# Mutating a minibinder against a probable RNA 2'-phosphotransferase

The target is a probable RNA 2'-phosphotransferase from the Bacillus cereus group.

Target sequence: MLSKRDEQKLGGFLCKLLRHNPDSFTLNIDKYGFASINDILGILSKDAYWGDKVSFETLIEVCSRDAKERYIFTETHIKARYEHSIHIEHLKSDRELPNILYHGTNASALVGILETGILPMTRKDVHLSETTSFATLAAKRRKDPILLKIDVAKALALGTKFQFAGNEVWLSTPIPVDAIIQQSFIRKN

Starting binder sequence: SAGLSPRERRAQRIRAYKAFIRIFLEADPDLTLDQVLGYLTDPEDRRMVARYFDEVRKQIAAEQ

Folding the sequences together gives this model.
């Protein structure tokens, strides 16, 4: 994939895009600091240095391995976690926790999830969406995609904690197996 | 996971494989073992699913 040096350079470039100068790249950032990953990939592909060096999978891998934990992301959107020089709204909002949240995964991961629940793995938090369309879009990039439906009240009762991150994204501690109330297979098109 | 004995971990893993099989058979009762195995590449996962497939199918049939 990318060299260690290129991973460091990509981190600096992403911080420029997400924290400091999104307008210089015509990158739309919402009031909570989220940008579309596809928009970022488009900017990278047109960049003289980056060109086609950075795929979706490479971007997610680099961001998930980031020792400084600078990013919050789904498979569709990404924001810097801190040190913005641009104005963004405070993440602590009065947004009510929904009764249902969704997690996109795939058939090969499902056995582990049924054994131990949904774990953050290399990330600090489990990433969840408020809608099926958002979670489905992200999951379709995987082989044999599966959508998981989460009973939030049951997860809370079992000790799960949730935090709103904006753009229909919630972050949580591990989701217990008993809070997973439905598994749906997703057709790829 | 932390705090479970080896015996308890094995039981938890077996329950996960049975749940996996059940999810597929409830979505399509006509799936064969080979079709369900097609979703798995890990040899241990494939071996465990193969071991419990018929048991789960019989359990579902008994519930009808």

All structures and binding effects here are computed estimates, with no experimental test behind them.

## Threonine in place of Ile23, glutamine in place of Ala27

How do these mutations in the binder's first helix affect complex formation?

It is predicted to be strongly disfavored. Ile23 packs against the target's Leu114, Gln183 and Phe185, and the smaller, polar threonine loses Leu114. Gln27 keeps alanine's contact with Phe185 and adds a hydrogen bond to the Gln183 backbone, which apparently cannot compensate. The starting design remains the current lead.

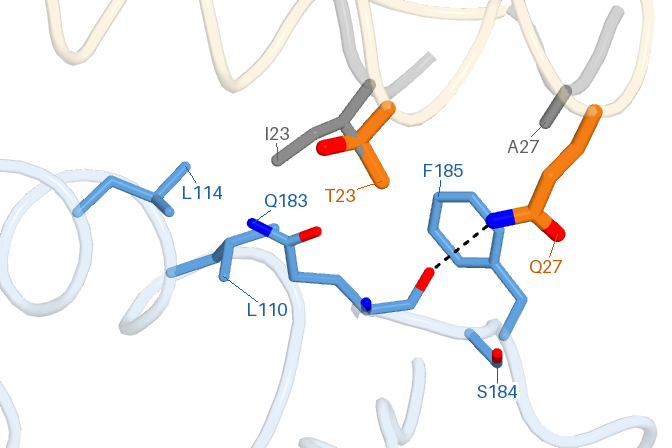
Thr23 and Gln27 near target Leu114, Gln183 and Phe185, with old side chains gray, new ones orange and target residues blue. These views use one predicted model apiece and draw its polar contacts as dashes; the text follows the consensus of the predictions, so the two can differ.

## Leucine in place of both Gln12 and Phe20

What does this first-helix pair do to the interaction?

It loosens it greatly, by prediction, leaving no reliable bound arrangement. Gln12 hydrogen-bonds to the backbone of target Glu115, which leucine's side chain cannot do. Phe20 covers the target's hydrophobic Leu110, Val111 and Leu114. Either substitution could be responsible.

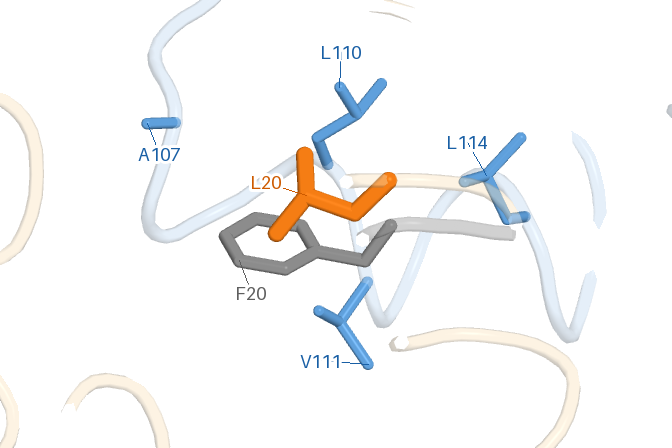
Leucine in place of Phe20, near target Leu110, Val111 and Leu114.

## Glutamate in place of Arg9

Is this variant an improvement on the current lead?

No, it is a large predicted step backward. Arg9, in the first helix, has no lasting target contact, and glutamate only grazes target Glu115. The contacts explain little, though repulsion between the two acids is plausible.

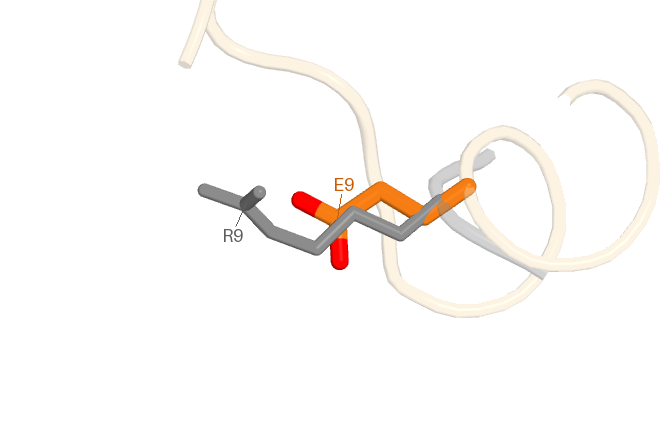
Glutamate in place of Arg9, with no target residue near enough to draw.

## Leucine in place of Ala16, phenylalanine in place of Ile23

Is binding lower or higher with these larger side chains?

Predicted binding is much lower, and the binder's placement becomes uncertain. Ala16, in the first helix, sits against target Leu114 and Glu115, and Ile23 also touches Leu114. Extra bulk at either position may crowd the helix away.

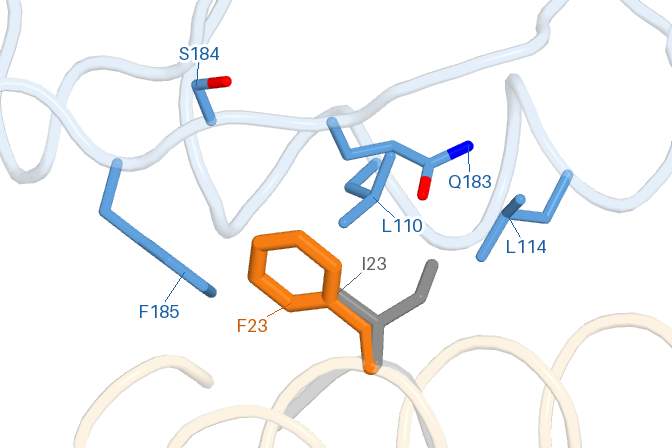
Phenylalanine in place of Ile23, overlaid on the earlier pose near target Leu114, Gln183 and Phe185.

## Glutamine in place of Ile23, arginine in place of Tyr39

Should this variant be a priority to make?

No, predicted binding falls steeply, with no dependable docking. Glutamine brings a polar group to Ile23's largely hydrophobic site. Arginine replaces a second-helix ring that rests on target Ala107 and Asp144. It could in principle pair with that aspartate, but nothing here shows it doing so.

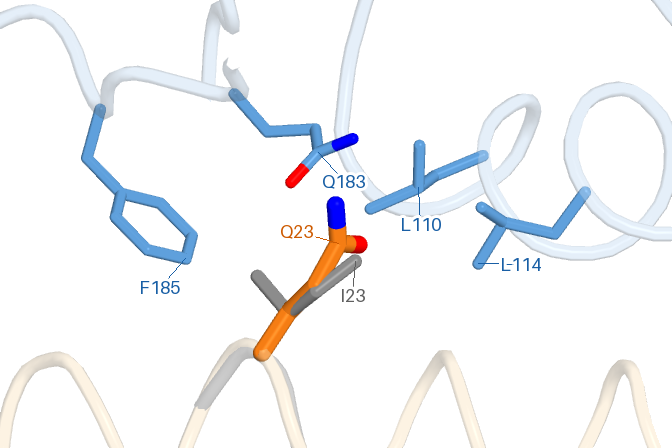
Glutamine in place of Ile23, overlaid on the earlier pose near target Leu114, Gln183 and Phe185.

## Proline in place of Phe20, leucine in place of Ile23

Would these mutations count as affinity-maturing?

No, they severely erode predicted affinity, and the complex cannot be modeled with confidence. Proline removes the ring covering target Leu110, Val111 and Leu114 and tends to break helices. It is the likelier culprit, although leucine's different branching may also matter.

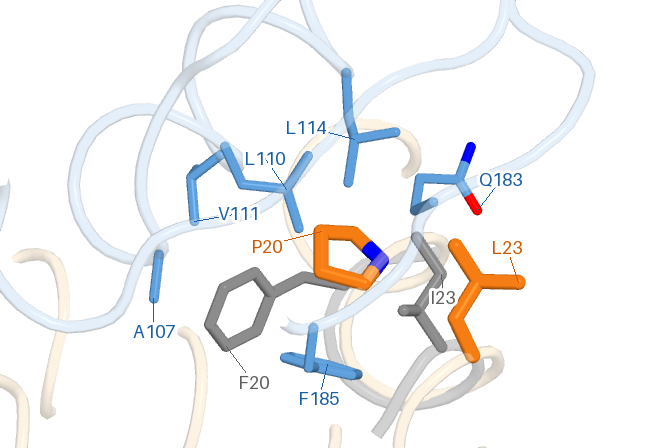
Pro20 and Leu23, overlaid on the earlier pose near target Leu110, Val111, Leu114 and Phe185.

## Leucine in place of Arg13, valine in place of Ile23

What happens to complex formation with this first-helix pair?

It is predicted to be heavily disfavored. Leu13 still touches target Glu115 but cannot form arginine's salt bridge. Val23 keeps Gln183 and Phe185 on the target while trading Leu114 for Leu110. The lost charge pair and the shorter side chain may both contribute.

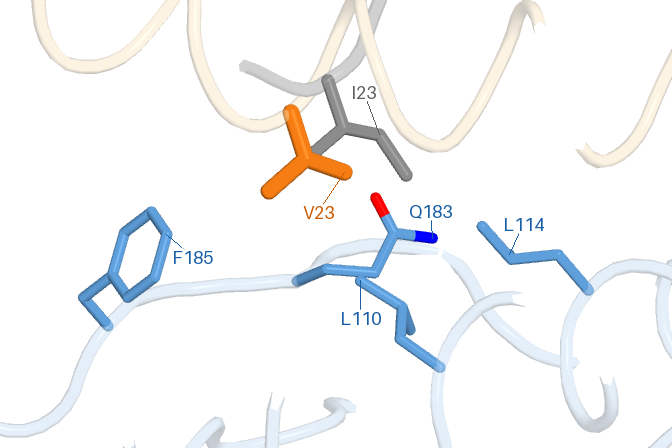
Valine in place of Ile23, near target Leu110, Leu114, Gln183 and Phe185.

## Valine in place of Ala16

What does this mutation do to the interaction?

The modeled interaction loosens sharply. Valine touches target Leu114 and Glu115 as alanine does, and binder Ile23 gains Leu110. However, Gln12 loses its hydrogen bond to the Glu115 backbone and Arg13 stops packing against that residue. The branched side chain probably nudges the helix out of place.

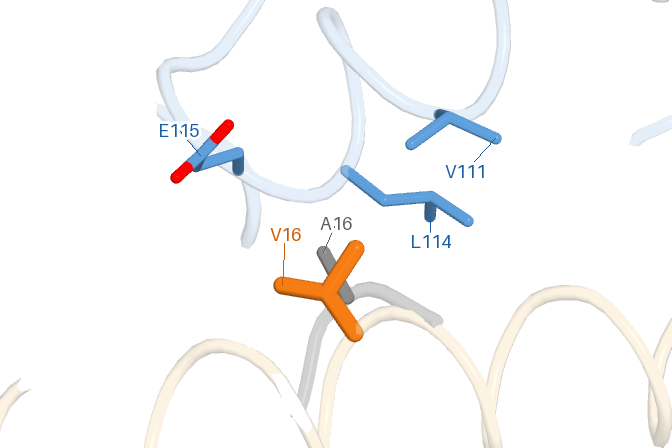
Valine in place of Ala16, near target Val111, Leu114 and Glu115.

## Proline in place of Phe24, alanine in place of Leu40

Does this variant improve on the current lead?

No, it is predicted to be far worse, with no trustworthy binding position. Phe24 packs on target Phe185, while Leu40, in a loop, only brushes Val111. Proline may distort the first helix, so this round says little about whether the ring itself is needed.

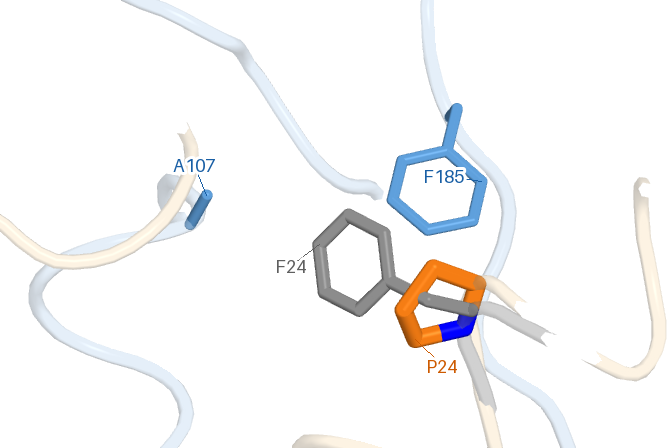
Proline in place of Phe24, overlaid on the earlier pose near target Ala107 and Phe185.

## Valine in place of Phe20, threonine in place of Ala27

Does binding go down or up with this pair?

Far down, by prediction, and the bound arrangement is unresolved. Valine offers less surface to the target's hydrophobic patch around Val111, and threonine adds polar bulk where Ala27 meets target Phe185. Both also suit helices less well.

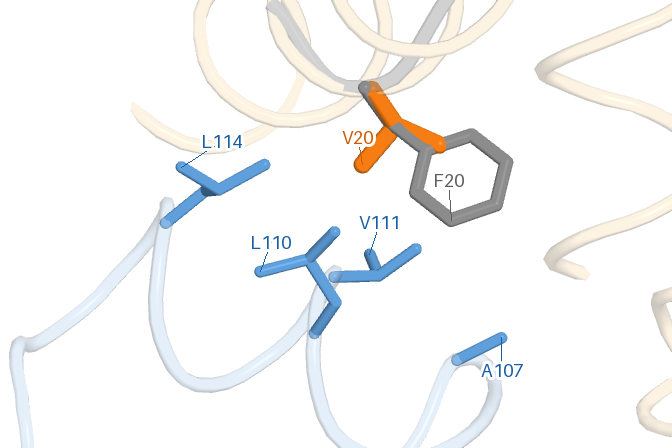
Valine in place of Phe20, overlaid on the earlier pose near target Leu110, Val111 and Leu114.

## Tyrosine in place of Ile23

Does this variant deserve priority?

No, expected binding drops drastically, with no convincing placement on the target. This round changes position 23 alone, and suggests that the space by target Leu114, Gln183 and Phe185 suits a compact aliphatic group better than a large ring bearing a hydroxyl.

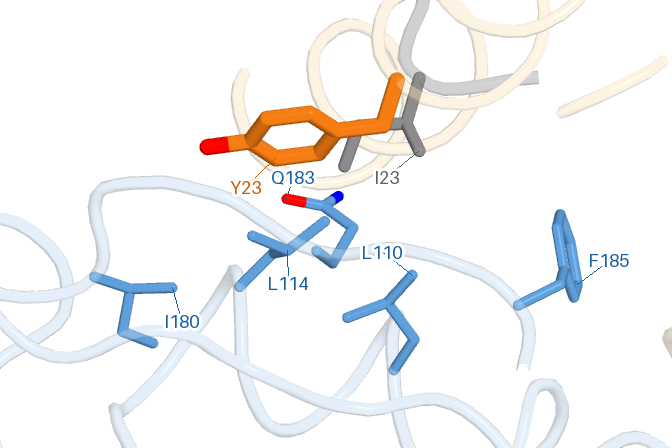
Tyrosine in place of Ile23, near target Leu114, Ile180, Gln183 and Phe185.

## Arginine in place of Gln12

Is this an affinity-maturing mutation?

Yes, predicted affinity improves, and the variant becomes the current lead. Arginine keeps the packing on target Glu115 but gives up glutamine's backbone hydrogen bond. Attraction to the acidic side chain may explain the gain, though no salt bridge from Arg12 appears.

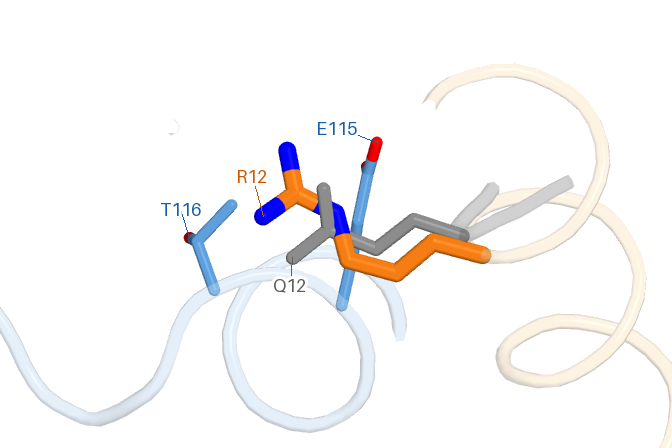
Arginine in place of Gln12, near target Glu115 and Thr116.

## Tyrosine in place of Arg12

How does complex formation respond?

It is predicted to be strongly disfavored, and the docking becomes unreliable. A rigid, neutral ring replaces the flexible, positive chain lying against target Glu115, probably a poorer match for an acid. Arg12 stays.

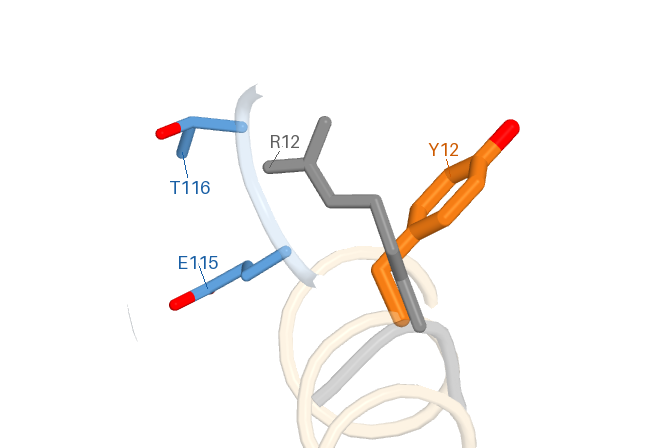
Tyrosine in place of Arg12, near target Glu115 and Thr116.

## Methionine in place of Tyr39

What does this second-helix mutation do to the interaction?

Nothing notable: the predicted interaction holds. Methionine keeps the contacts with target Ala107 and Asp144, so the ring seems dispensable. The backbone of binder Gly38 gains a hydrogen bond to target Lys143 without clear benefit, and the current lead keeps tyrosine.

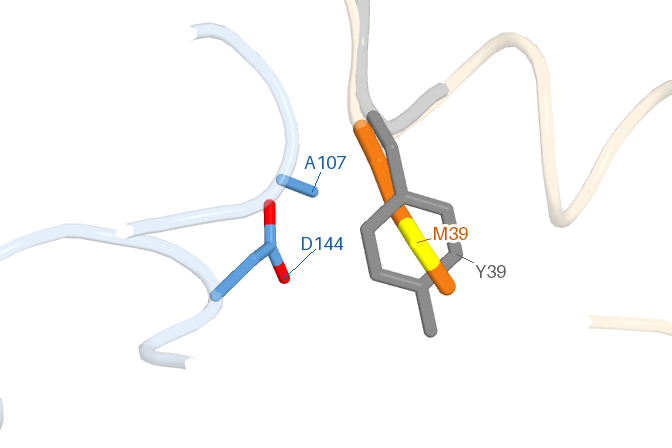
Methionine in place of Tyr39, near target Ala107 and Asp144.

## Alanine in place of Phe24, methionine in place of Tyr39

Is this combination better than the current lead?

Yes, it is a predicted improvement, and both mutations carry forward. Ala24 still touches target Phe185, which Met39 now reaches along with Ala107 and Asp144. Binder Phe20 gains Ala107, Ile23 exchanges Phe185 for Leu110, and the Gly38 hydrogen bond to Lys143 returns.

Since methionine alone is neutral, alanine appears to make the difference, perhaps by freeing room for its neighbors. Whether it would help without methionine is untested.

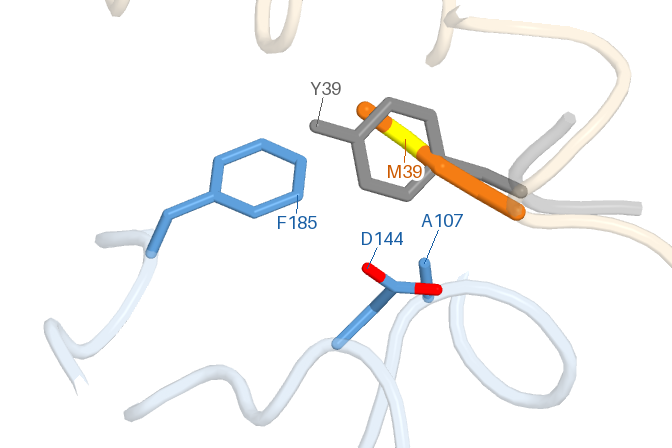
Methionine in place of Tyr39, near target Ala107, Asp144 and Phe185.

## Valine in place of Phe20

Is binding lower or higher with this mutation on its own?

It is predicted to be much lower. Valine keeps target Leu110 and Val111 but misses Ala107. Binder Ala16 loses Glu115, and Ile23 leaves Leu110 and Leu114 for Phe185. The large ring seems to seat the whole helix.

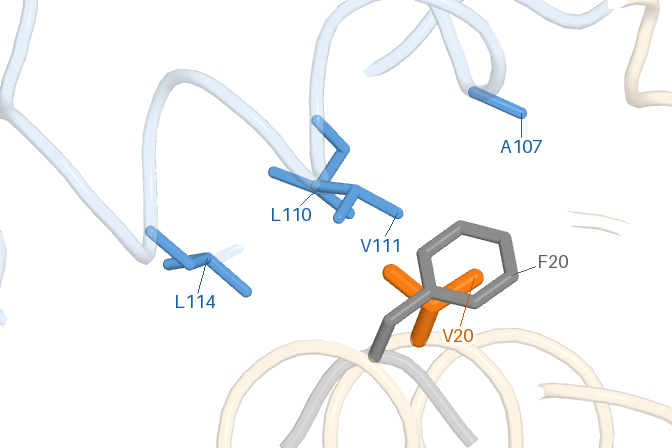
Valine in place of Phe20, near target Ala107, Leu110, Val111 and Leu114.

## Valine in place of Ala24, phenylalanine in place of Leu40

Should this variant move up the list to make?

There is no particular reason, as predicted binding is about unchanged. Val24 retains target Phe185, and Phe40 packs on Ser108 and Val111, which leucine only skims. Meanwhile binder Ile23 loses Leu110 and Ala27 loses Phe185, so gains and losses may cancel. Neither mutation is kept.

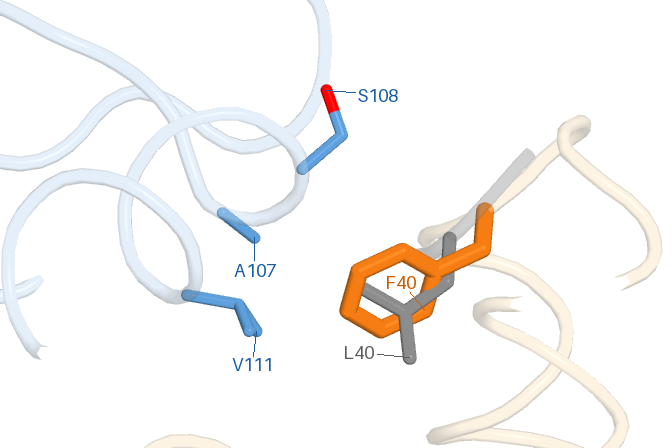
Phenylalanine in place of Leu40, near target Ala107, Ser108 and Val111.

## Alanine in place of Phe20, glutamine in place of Gly38

Would this pair mature affinity?

No, modeled affinity erodes badly. Ala20 touches only target Leu110, losing Ala107 and Val111. Gln38, in the second helix, preserves the backbone hydrogen bond to Lys143. The missing ring is the likelier cause, though glutamine is not tested separately.

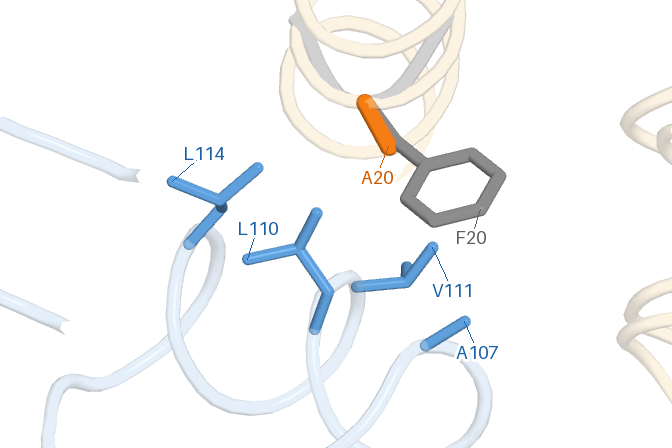
Alanine in place of Phe20, near target Ala107, Leu110, Val111 and Leu114.

## What the target wants from a binder

The best design has arginine in place of Gln12, alanine in place of Phe24 and methionine in place of Tyr39. It is predicted to bind better than the starting design, with a confidently modeled interface.

Final binder sequence: SAGLSPRERRARRIRAYKAFIRIALEADPDLTLDQVLGMLTDPEDRRMVARYFDEVRKQIAAEQ

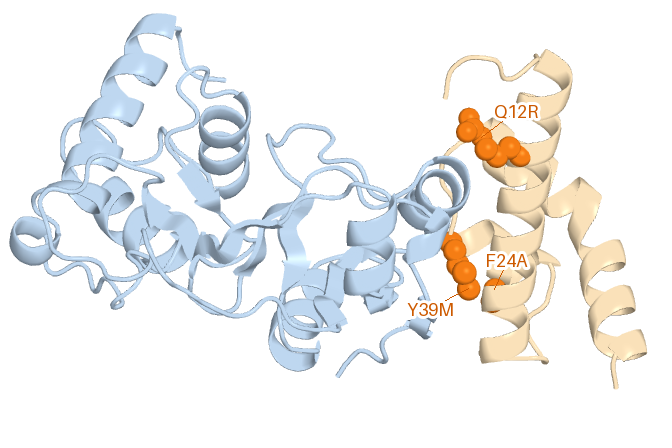
The final complex, with the target pale blue, the binder pale orange and side chains that differ from the start as orange spheres.

The predictions favor a first helix laid closely along the target's hydrophobic patch. Binder Phe20 supplies a large ring over Ala107, Leu110 and Val111, while Ile23 fits against Leu110, Leu114 and Gln183. Every variant altering either fares far worse, though most carry a second mutation. Tyr17 also covers target Val111 but is never varied.

Near target Glu115, the predictions favor arginine at binder positions 12 and 13 and a small alanine at 16. Around target Phe185, they favor alanine at 24 combined with flexible methionine at 39, with Ala27 alongside and the Gly38 backbone bonding to target Lys143.

They argue against glutamate at binder position 9, tyrosine at 12 or 23, extra bulk at 16, smaller side chains at 20 and, less directly, proline in the first helix.